The starting design is a 68-residue helical minibinder against a DUF2383 domain-containing protein from Flavobacteriaceae.

Target sequence: MANNLIDELNKILTNTLNYQEALSSLAESVSHEPTKDKLVEFARVAEKESKTLMQVISENGGQIESTARQTDQEAISWMPRTSPDPSNMQSVLESLIEAERNKEGAYQKLLSHENISRKMKNALKNHRLEAEANLKHFQSALQAIEKKQD

Starting binder: MSEELKEKFEKVLAEADEKGLEFRRKLIKVVAAESDDEDEDFEEGKKFLEEKGLTVEEFIELFKKYLE

Predicted structure:
């Protein structure tokens, strides 16, 4: 039986894989090339994060239990279930902000576990900080769009 | 906080934005690890900060404040 930490890591792994898929799908739908390029970059980051999570799980004696690359993951998905309108940058940014808030919260909960090795803790802090940096970036971009619409 | 340090930090962030998310990831590893240097990305990030005149400790403090 996997311990509570391994179960939480596998939940985060599932969410990360689903987020990667959602970002890639959104990138295909967006016509604005700079936005499309950024979404592809975010999907690549999610892919790298999923590989790090798999390594962390394995190094701590767990089994990789995520088999889902499904768009409908119970309610644990980072991205909102309703896809944003890809032609509406405000809608896209709002969805990304929600996803990164969910990601940051999940990592914050994970980091509250006791007996986390220094190496694992550093990897998880790295992923949480990525979410915080993305939030800062997306919120600034959204604010700039809203000011121009005035 | 020193205006000189703030200017160095802002230049680092601007250059990281120009280089892309993969490079930003290296700088974030510096913040996450503090002084753990087993990661190639951590060492690359540390070297970059030193070239820009920032210690790891200065960058960590400034970055955490930036995220507030």
């Amino acid at each position: 039986m996997a311990n509570n930490l391994i179960d939480e890591l596998n939940k985060i792994l599932t969410n990360t894989l689903n987020y990667q898929e959602a970002l890639s799908s959104l990138a295909e739908s967006v016509s604005h090339e700079p936005t499309k390029d950024k979404l592809v970059e975010f999907a690549r980051v999610a892919e790298k994060e999923s590989k790090t999570l798999m390594q962390v799980i394995s190094e701590n004696g767990g089994q990789i239990e995520s088999t889902a690359r499904q768009t409908d993951q119970e309610a644990i998905s980072w991205m909102p279930r309703t896809s944003p309108d890809p032609s509406n940058m405000q809608s896209v940014l709002e969805s990304l902000i929600e996803a990164e808030r969910n990601k940051e919260g999940a990592y914050q909960k994970l980091l509250s576990h006791e007996n986390i090795s220094r190496k694992m803790k550093n990897a998880l802090k790295n992923h949480r900080l990525e979410a915080e940096a993305n939030l800062k970036h997306f919120q600034s971009a959204l604010q700039a769009i809203e000011k121009k619409q005035d | 906080m020193s205006e000189e340090l703030k200017e160095k930090f802002e230049k680092v962030l601007a250059e990281a934005d120009e280089k892309g998310l993969e490079f930003r990831r290296k700088l974030i590893k510096v913040v996450a690890a503090e002084s753990d240097d087993e990661d190639e990305d951590f060492e690359e990030g540390k070297k970059f900060l030193e070239e820009k005149g920032l210690t790891v400790e200065e960058f960590i403090e400034l970055f955490k404040k930036y995220l507030e």

The binder lays its second helix across the target's helices. Binder Leu21 rests on target Glu41, Phe42 and Val45, while binder Ile28, Val31 and Ala32 cover the stretch from target Lys125 to Glu130. Several salt bridges flank these contacts, and the binder's fourth helix reaches target Glu132, Ala133 and Lys136. All structures and binding effects described here are computed predictions, not measurements.

## Variant 1: Leu67Ala

Binder Leu67, in the fourth helix, lies against target Glu132 and Ala133. Leu67Ala gets flagged as probably looser than the starting design in the prediction. The variant has no reliable pose, but a lone methyl group presumably cannot cover the patch that leucine does.

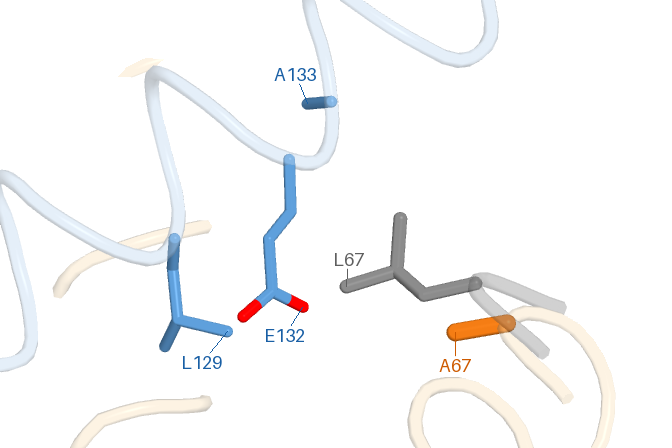
Leu67Ala, overlaid on the earlier pose near target Leu129, Glu132 and Ala133, with the old side chain gray, the new one orange and target residues blue. These views use one predicted model apiece and draw its polar contacts as dashes; the description keeps to bonds found in a majority of the models.

## Variant 2: Arg25Tyr

Binder Arg25, in the second helix, forms a salt bridge with target Glu49 and leans on Glu130. If you make Arg25Tyr, predicted binding goes up sharply.

The tyrosine contacts target Lys48, Asn126, His127 and Glu130, hydrogen bonding to Asn126 and His127. Binder Leu21 adds a backbone hydrogen bond to target Glu41. A rigid ring with a polar tip seems to suit this site well enough to outweigh two lost salt bridges, Arg25's and the one from binder Glu22 to target Lys48. This becomes the working design.

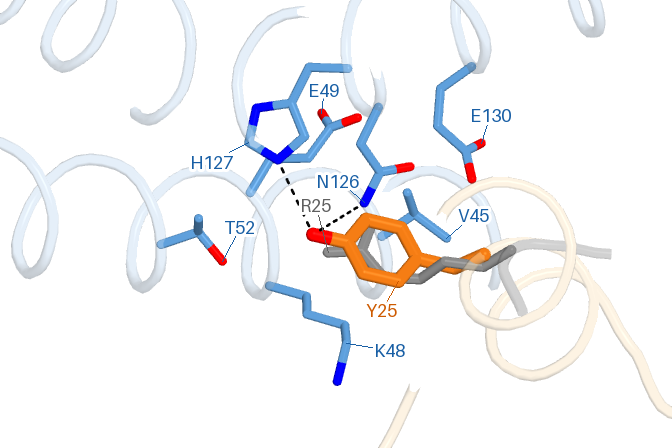
Arg25Tyr beside target Lys48, Glu49, Asn126, His127 and Glu130.

## Variant 3: Tyr25Leu

Binder Tyr25 now spans target Lys48, Asn126, His127 and Glu130. The modeling suggests that Tyr25Leu greatly loosens binding relative to the working design. No dependable pose emerges. Leucine is shorter and has no hydroxyl, so it probably cannot replace tyrosine's polar contacts.

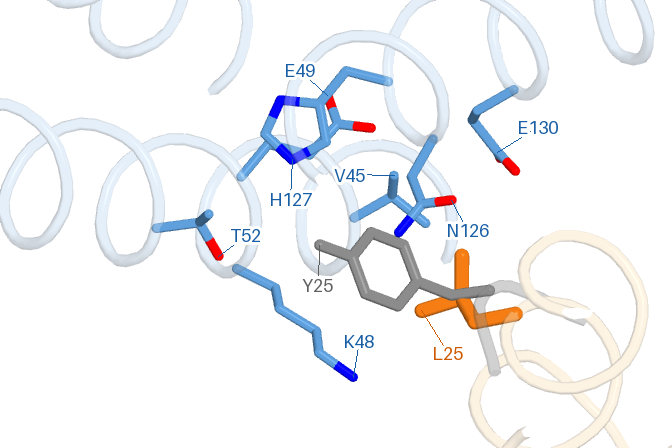
Tyr25Leu with target Lys48, Asn126, His127 and Glu130.

## Variant 4: Asp17Glu

Binder Asp17, in the first helix, pairs with target Lys38 in a salt bridge. Introducing Asp17Glu is expected to lower binding substantially, so Asp17 stays.

The glutamate trades that bridge for a backbone hydrogen bond with Lys38 and a hydrogen bond to target His137. Binder Arg24 gains contact with target Ala133, but Tyr25 loses His127 and its packing against Asn126. The extra methylene may shift how the binder sits.

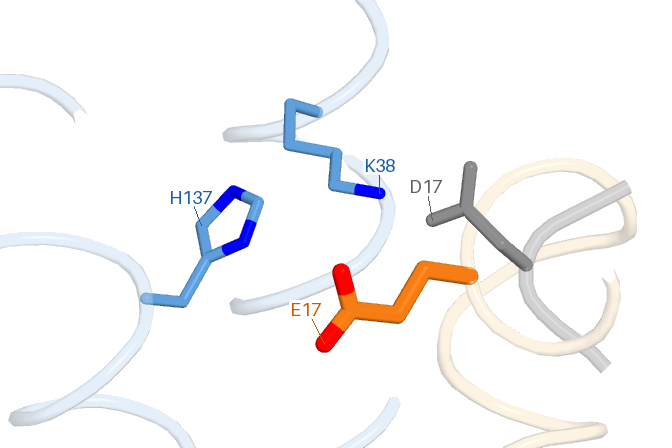
Asp17Glu near target Lys38 and His137.

## Variant 5: Ala33Ser

Binder Ala33, at the end of the second helix, only grazes target Arg118 and Asn122. Ala33Ser: a better binder, by prediction.

The serine settles against Asn122. In the adjoining binder loop, Asp36 gains a salt bridge to target Arg118 and Asp37 a hydrogen bond to Asn122, while Glu34 releases target Lys125 and Ser35 loses its hydrogen bond to Arg118. A small polar residue plausibly favors a more useful loop arrangement. The working design now carries Arg25Tyr/Ala33Ser.

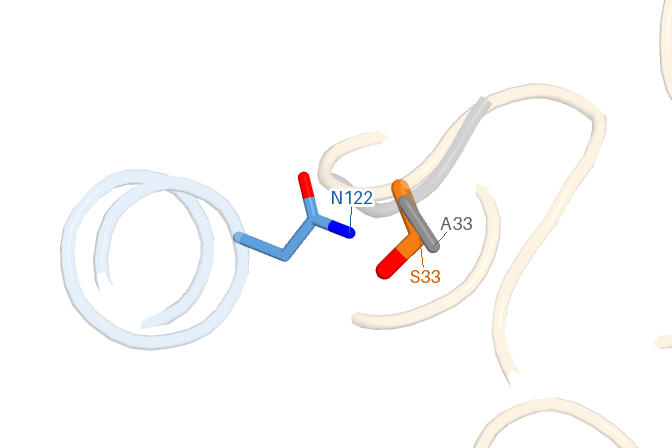
Ala33Ser next to target Asn122.

## Variant 6: Arg24Lys

Binder Arg24, in the second helix, makes a salt bridge to target Glu130 and a hydrogen bond to Asn134. The computed annotation for Arg24Lys is strongly affinity-reducing. The complex cannot be placed with confidence. Lysine keeps the charge, so arginine's longer reach and multiple hydrogen-bond donors are probably what let it serve both partners.

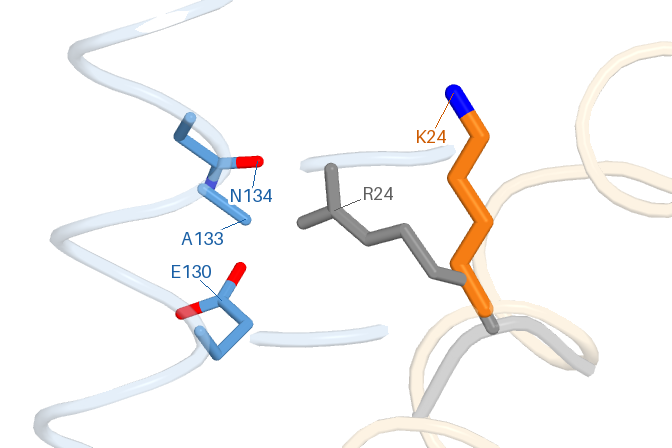
Arg24Lys with target Glu130, Ala133 and Asn134.

## Variant 7: Leu21Phe

Binder Leu21, early in the second helix, nestles against target Lys38, Glu41 and Phe42, with a backbone hydrogen bond to Glu41. The prediction flags Leu21Phe as probably far looser than the working design.

The ring keeps Glu41 but swaps Lys38 and Phe42 for target Arg44 and Val45. Binder Tyr25 loses target Glu130, Ser33 loses Asn122, and Asp36 loses Arg118. The bulkier group likely fits leucine's niche poorly and displaces the helix.

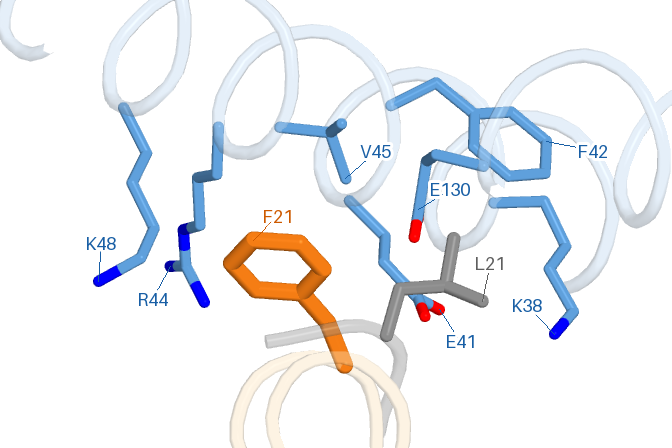
Leu21Phe among target Lys38, Glu41, Phe42, Arg44 and Val45.

## Variant 8: Leu21Ser

Here a small polar residue replaces binder Leu21 and its contacts with target Lys38, Glu41 and Phe42. With Leu21Ser, predicted binding goes down steeply.

Serine touches and hydrogen bonds to Glu41 alone. Binder Tyr25 also loses target Glu130, and Asp37 its bond to Asn122. One polar contact apparently cannot pay for the lost hydrophobic packing.

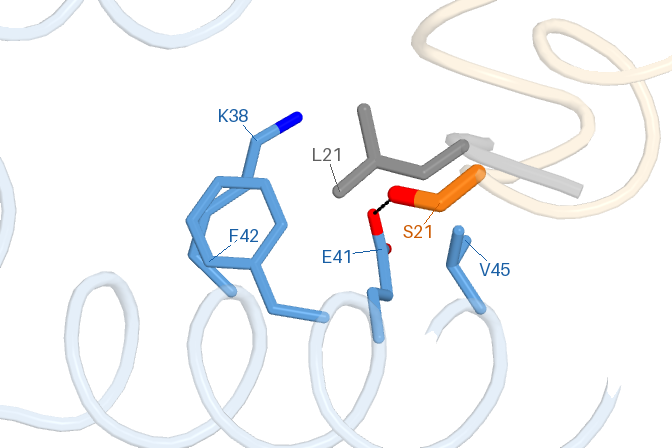
Leu21Ser facing target Lys38, Glu41, Phe42 and Val45.

## Variant 9: Arg24Phe

This mutation puts an aromatic ring where binder Arg24 links target Glu130 and Asn134. Modeling suggests that Arg24Phe loosens binding considerably, and it yields no trustworthy pose. Phenylalanine offers neither charge nor side-chain donors, which fits the reading that this site needs a guanidinium group.

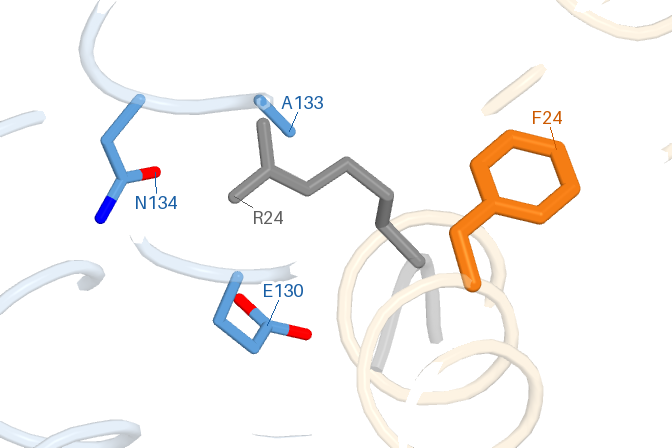
Arg24Phe, overlaid on the earlier pose near target Glu130, Ala133 and Asn134.

## Variant 10: Tyr25Leu with Ser33 present

Binder Tyr25 still hydrogen bonds to target Asn126 and His127 and contacts Lys48 and Glu130. Introducing Tyr25Leu on this background is predicted to lower binding by a wide margin.

This time there is a pose to inspect, and leucine reaches only target Val45 and Glu130. Binder Leu21 moves from target Lys38 to Val45, and Arg24 loses both Glu130 and Asn134. Tyrosine thus seems to help hold its neighbors in position.

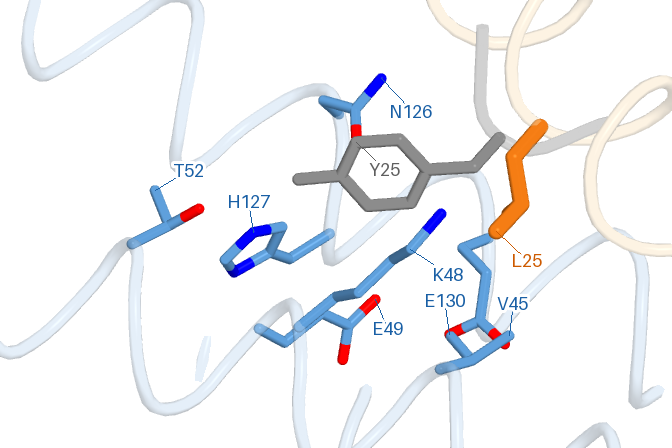
Tyr25Leu with target Val45, Asn126, His127 and Glu130.

## Variant 11: Ser33Gly

Binder Ser33 sits against target Asn122. Ser33Gly: a much worse binder in the model.

Glycine merely brushes target Lys125. The links from binder Asp36 to target Arg118 and Asp37 to Asn122 disappear, as does Tyr25's packing against His127. Alanine also lacks those loop links, so the hydroxyl may support them, and glycine's flexibility may further unsettle the helix end.

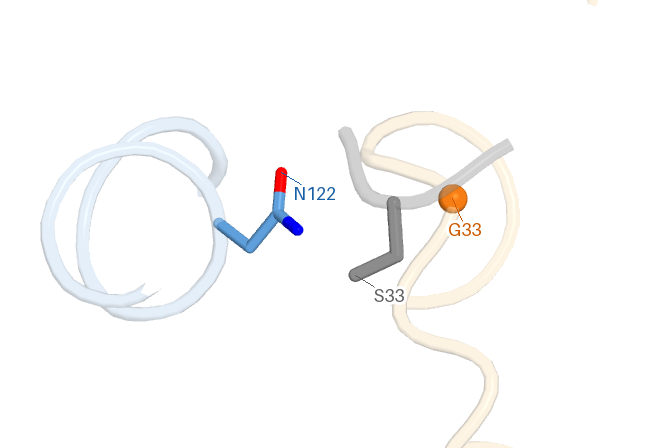
Ser33Gly beside target Asn122.

## Variant 12: Leu21Met

Methionine is an unbranched hydrophobic alternative to binder Leu21, which contacts target Lys38, Glu41 and Phe42. The predicted annotation for Leu21Met is markedly affinity-reducing.

Methionine retains Glu41 and Phe42 but misses Lys38. Binder Tyr25 loses target His127, and Ser33 loses Asn122. Taken with phenylalanine and serine, this suggests that leucine's particular shape matters along with its hydrophobicity.

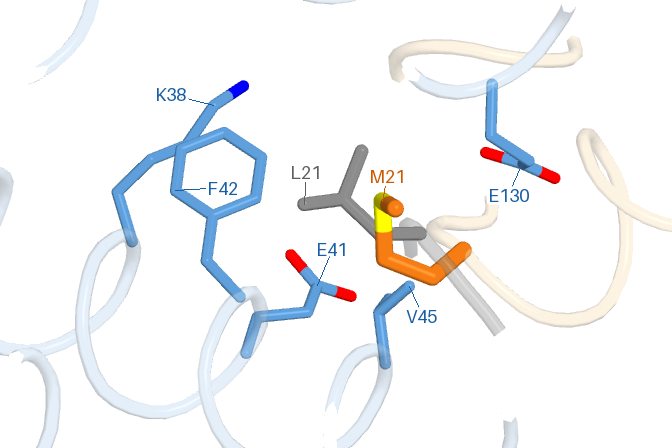
Leu21Met near target Lys38, Glu41, Phe42 and Val45.

## Variant 13: Asp17Glu with Ser33 present

Binder Asp17 still holds its salt bridge to target Lys38. Asp17Glu is flagged here as probably much looser than the working design in the computed comparison.

Glutamate hardly reaches Lys38 or target His137, and binder Ser33, Asp36 and Asp37 lose their hold on target Asn122 and Arg118. The details differ between backgrounds, but the bridge breaks in both, implying that length matters as well as charge.

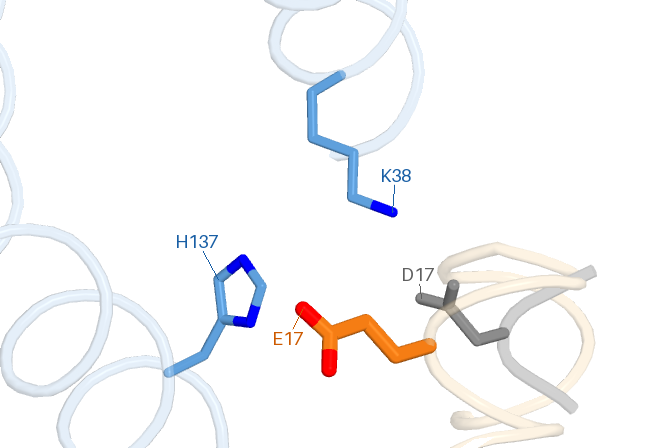
Asp17Glu with target Lys38 and His137.

## Variant 14: Asp41Trp

Binder Asp41, in the third helix, forms a salt bridge with target Lys48. If you make Asp41Trp, expected binding falls a long way. The pose is too uncertain to read, though removing the lysine's charge partner and adding a bulky ring could each contribute.

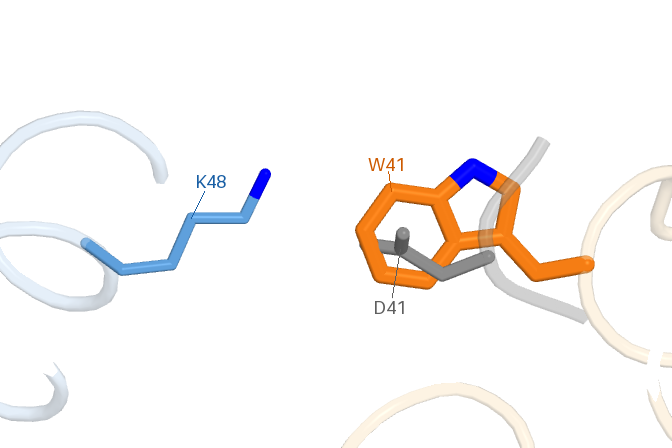
Asp41Trp next to target Lys48.

## Variant 15: Gly20Met

Binder Gly20, in the turn between the first two helices, makes only glancing contact with target Glu41. The calculation suggests that Gly20Met loosens binding severely. There is no convincing pose, and the contacts do not explain the result. The turn may need glycine's backbone freedom, or may lack room for a side chain.

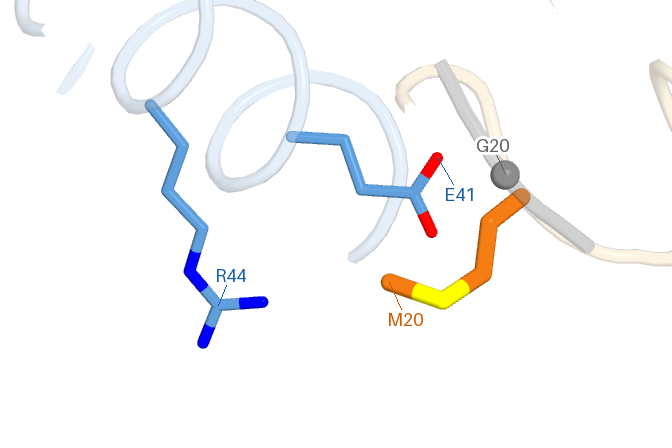
Gly20Met near target Glu41 and Arg44.

## Variant 16: Tyr25Trp

Binder Tyr25 packs among target Lys48, Asn126, His127 and Glu130 and hydrogen bonds to the middle two. Introducing Tyr25Trp is predicted to lower binding heavily, with no settled pose. Aromaticity alone seems insufficient, since the indole is wider and carries its hydrogen-bond donor in a different place.

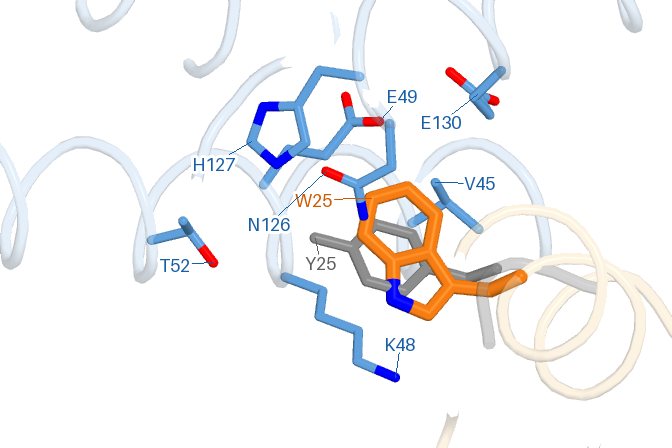
Tyr25Trp among target Lys48, Asn126, His127 and Glu130.

## What this target wants

The best design is Arg25Tyr/Ala33Ser, with a confidently modeled interface and far stronger predicted binding than the start.

Final binder: MSEELKEKFEKVLAEADEKGLEFRYKLIKVVASESDDEDEDFEEGKKFLEEKGLTVEEFIELFKKYLE

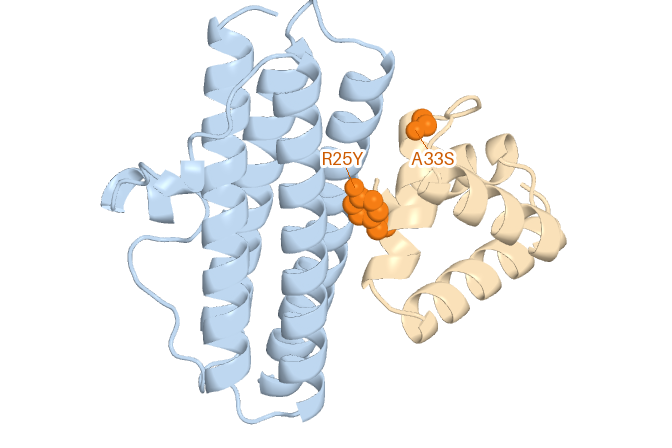
The final complex, with the target pale blue, the binder pale orange and the side chains that differ from the start as orange spheres.

The predictions favor a closely fitted second helix on the binder: leucine at 21 against target Lys38, Glu41 and Phe42, arginine at 24 for Glu130 and Asn134, and tyrosine at 25 for Asn126 and His127. Binder Ile28, Val31 and Ala32 add packing around target Lys125 to Glu130, though no variant tests them.

At the edges, they favor serine at binder position 33 against target Asn122, short acidic residues at 17 and 41 for target Lys38 and Lys48, glycine at 20, and leucine at 67 over target Glu132 and Ala133.

They disfavor trimming side chains at binder positions 21, 33 and 67, and adding bulk at 20, 21 and 41. Be wary of conservative swaps too: Asp17Glu, Leu21Met, Arg24Lys and Tyr25Trp all keep the general chemistry yet lose much predicted affinity, which suggests that this surface is particular about length and shape.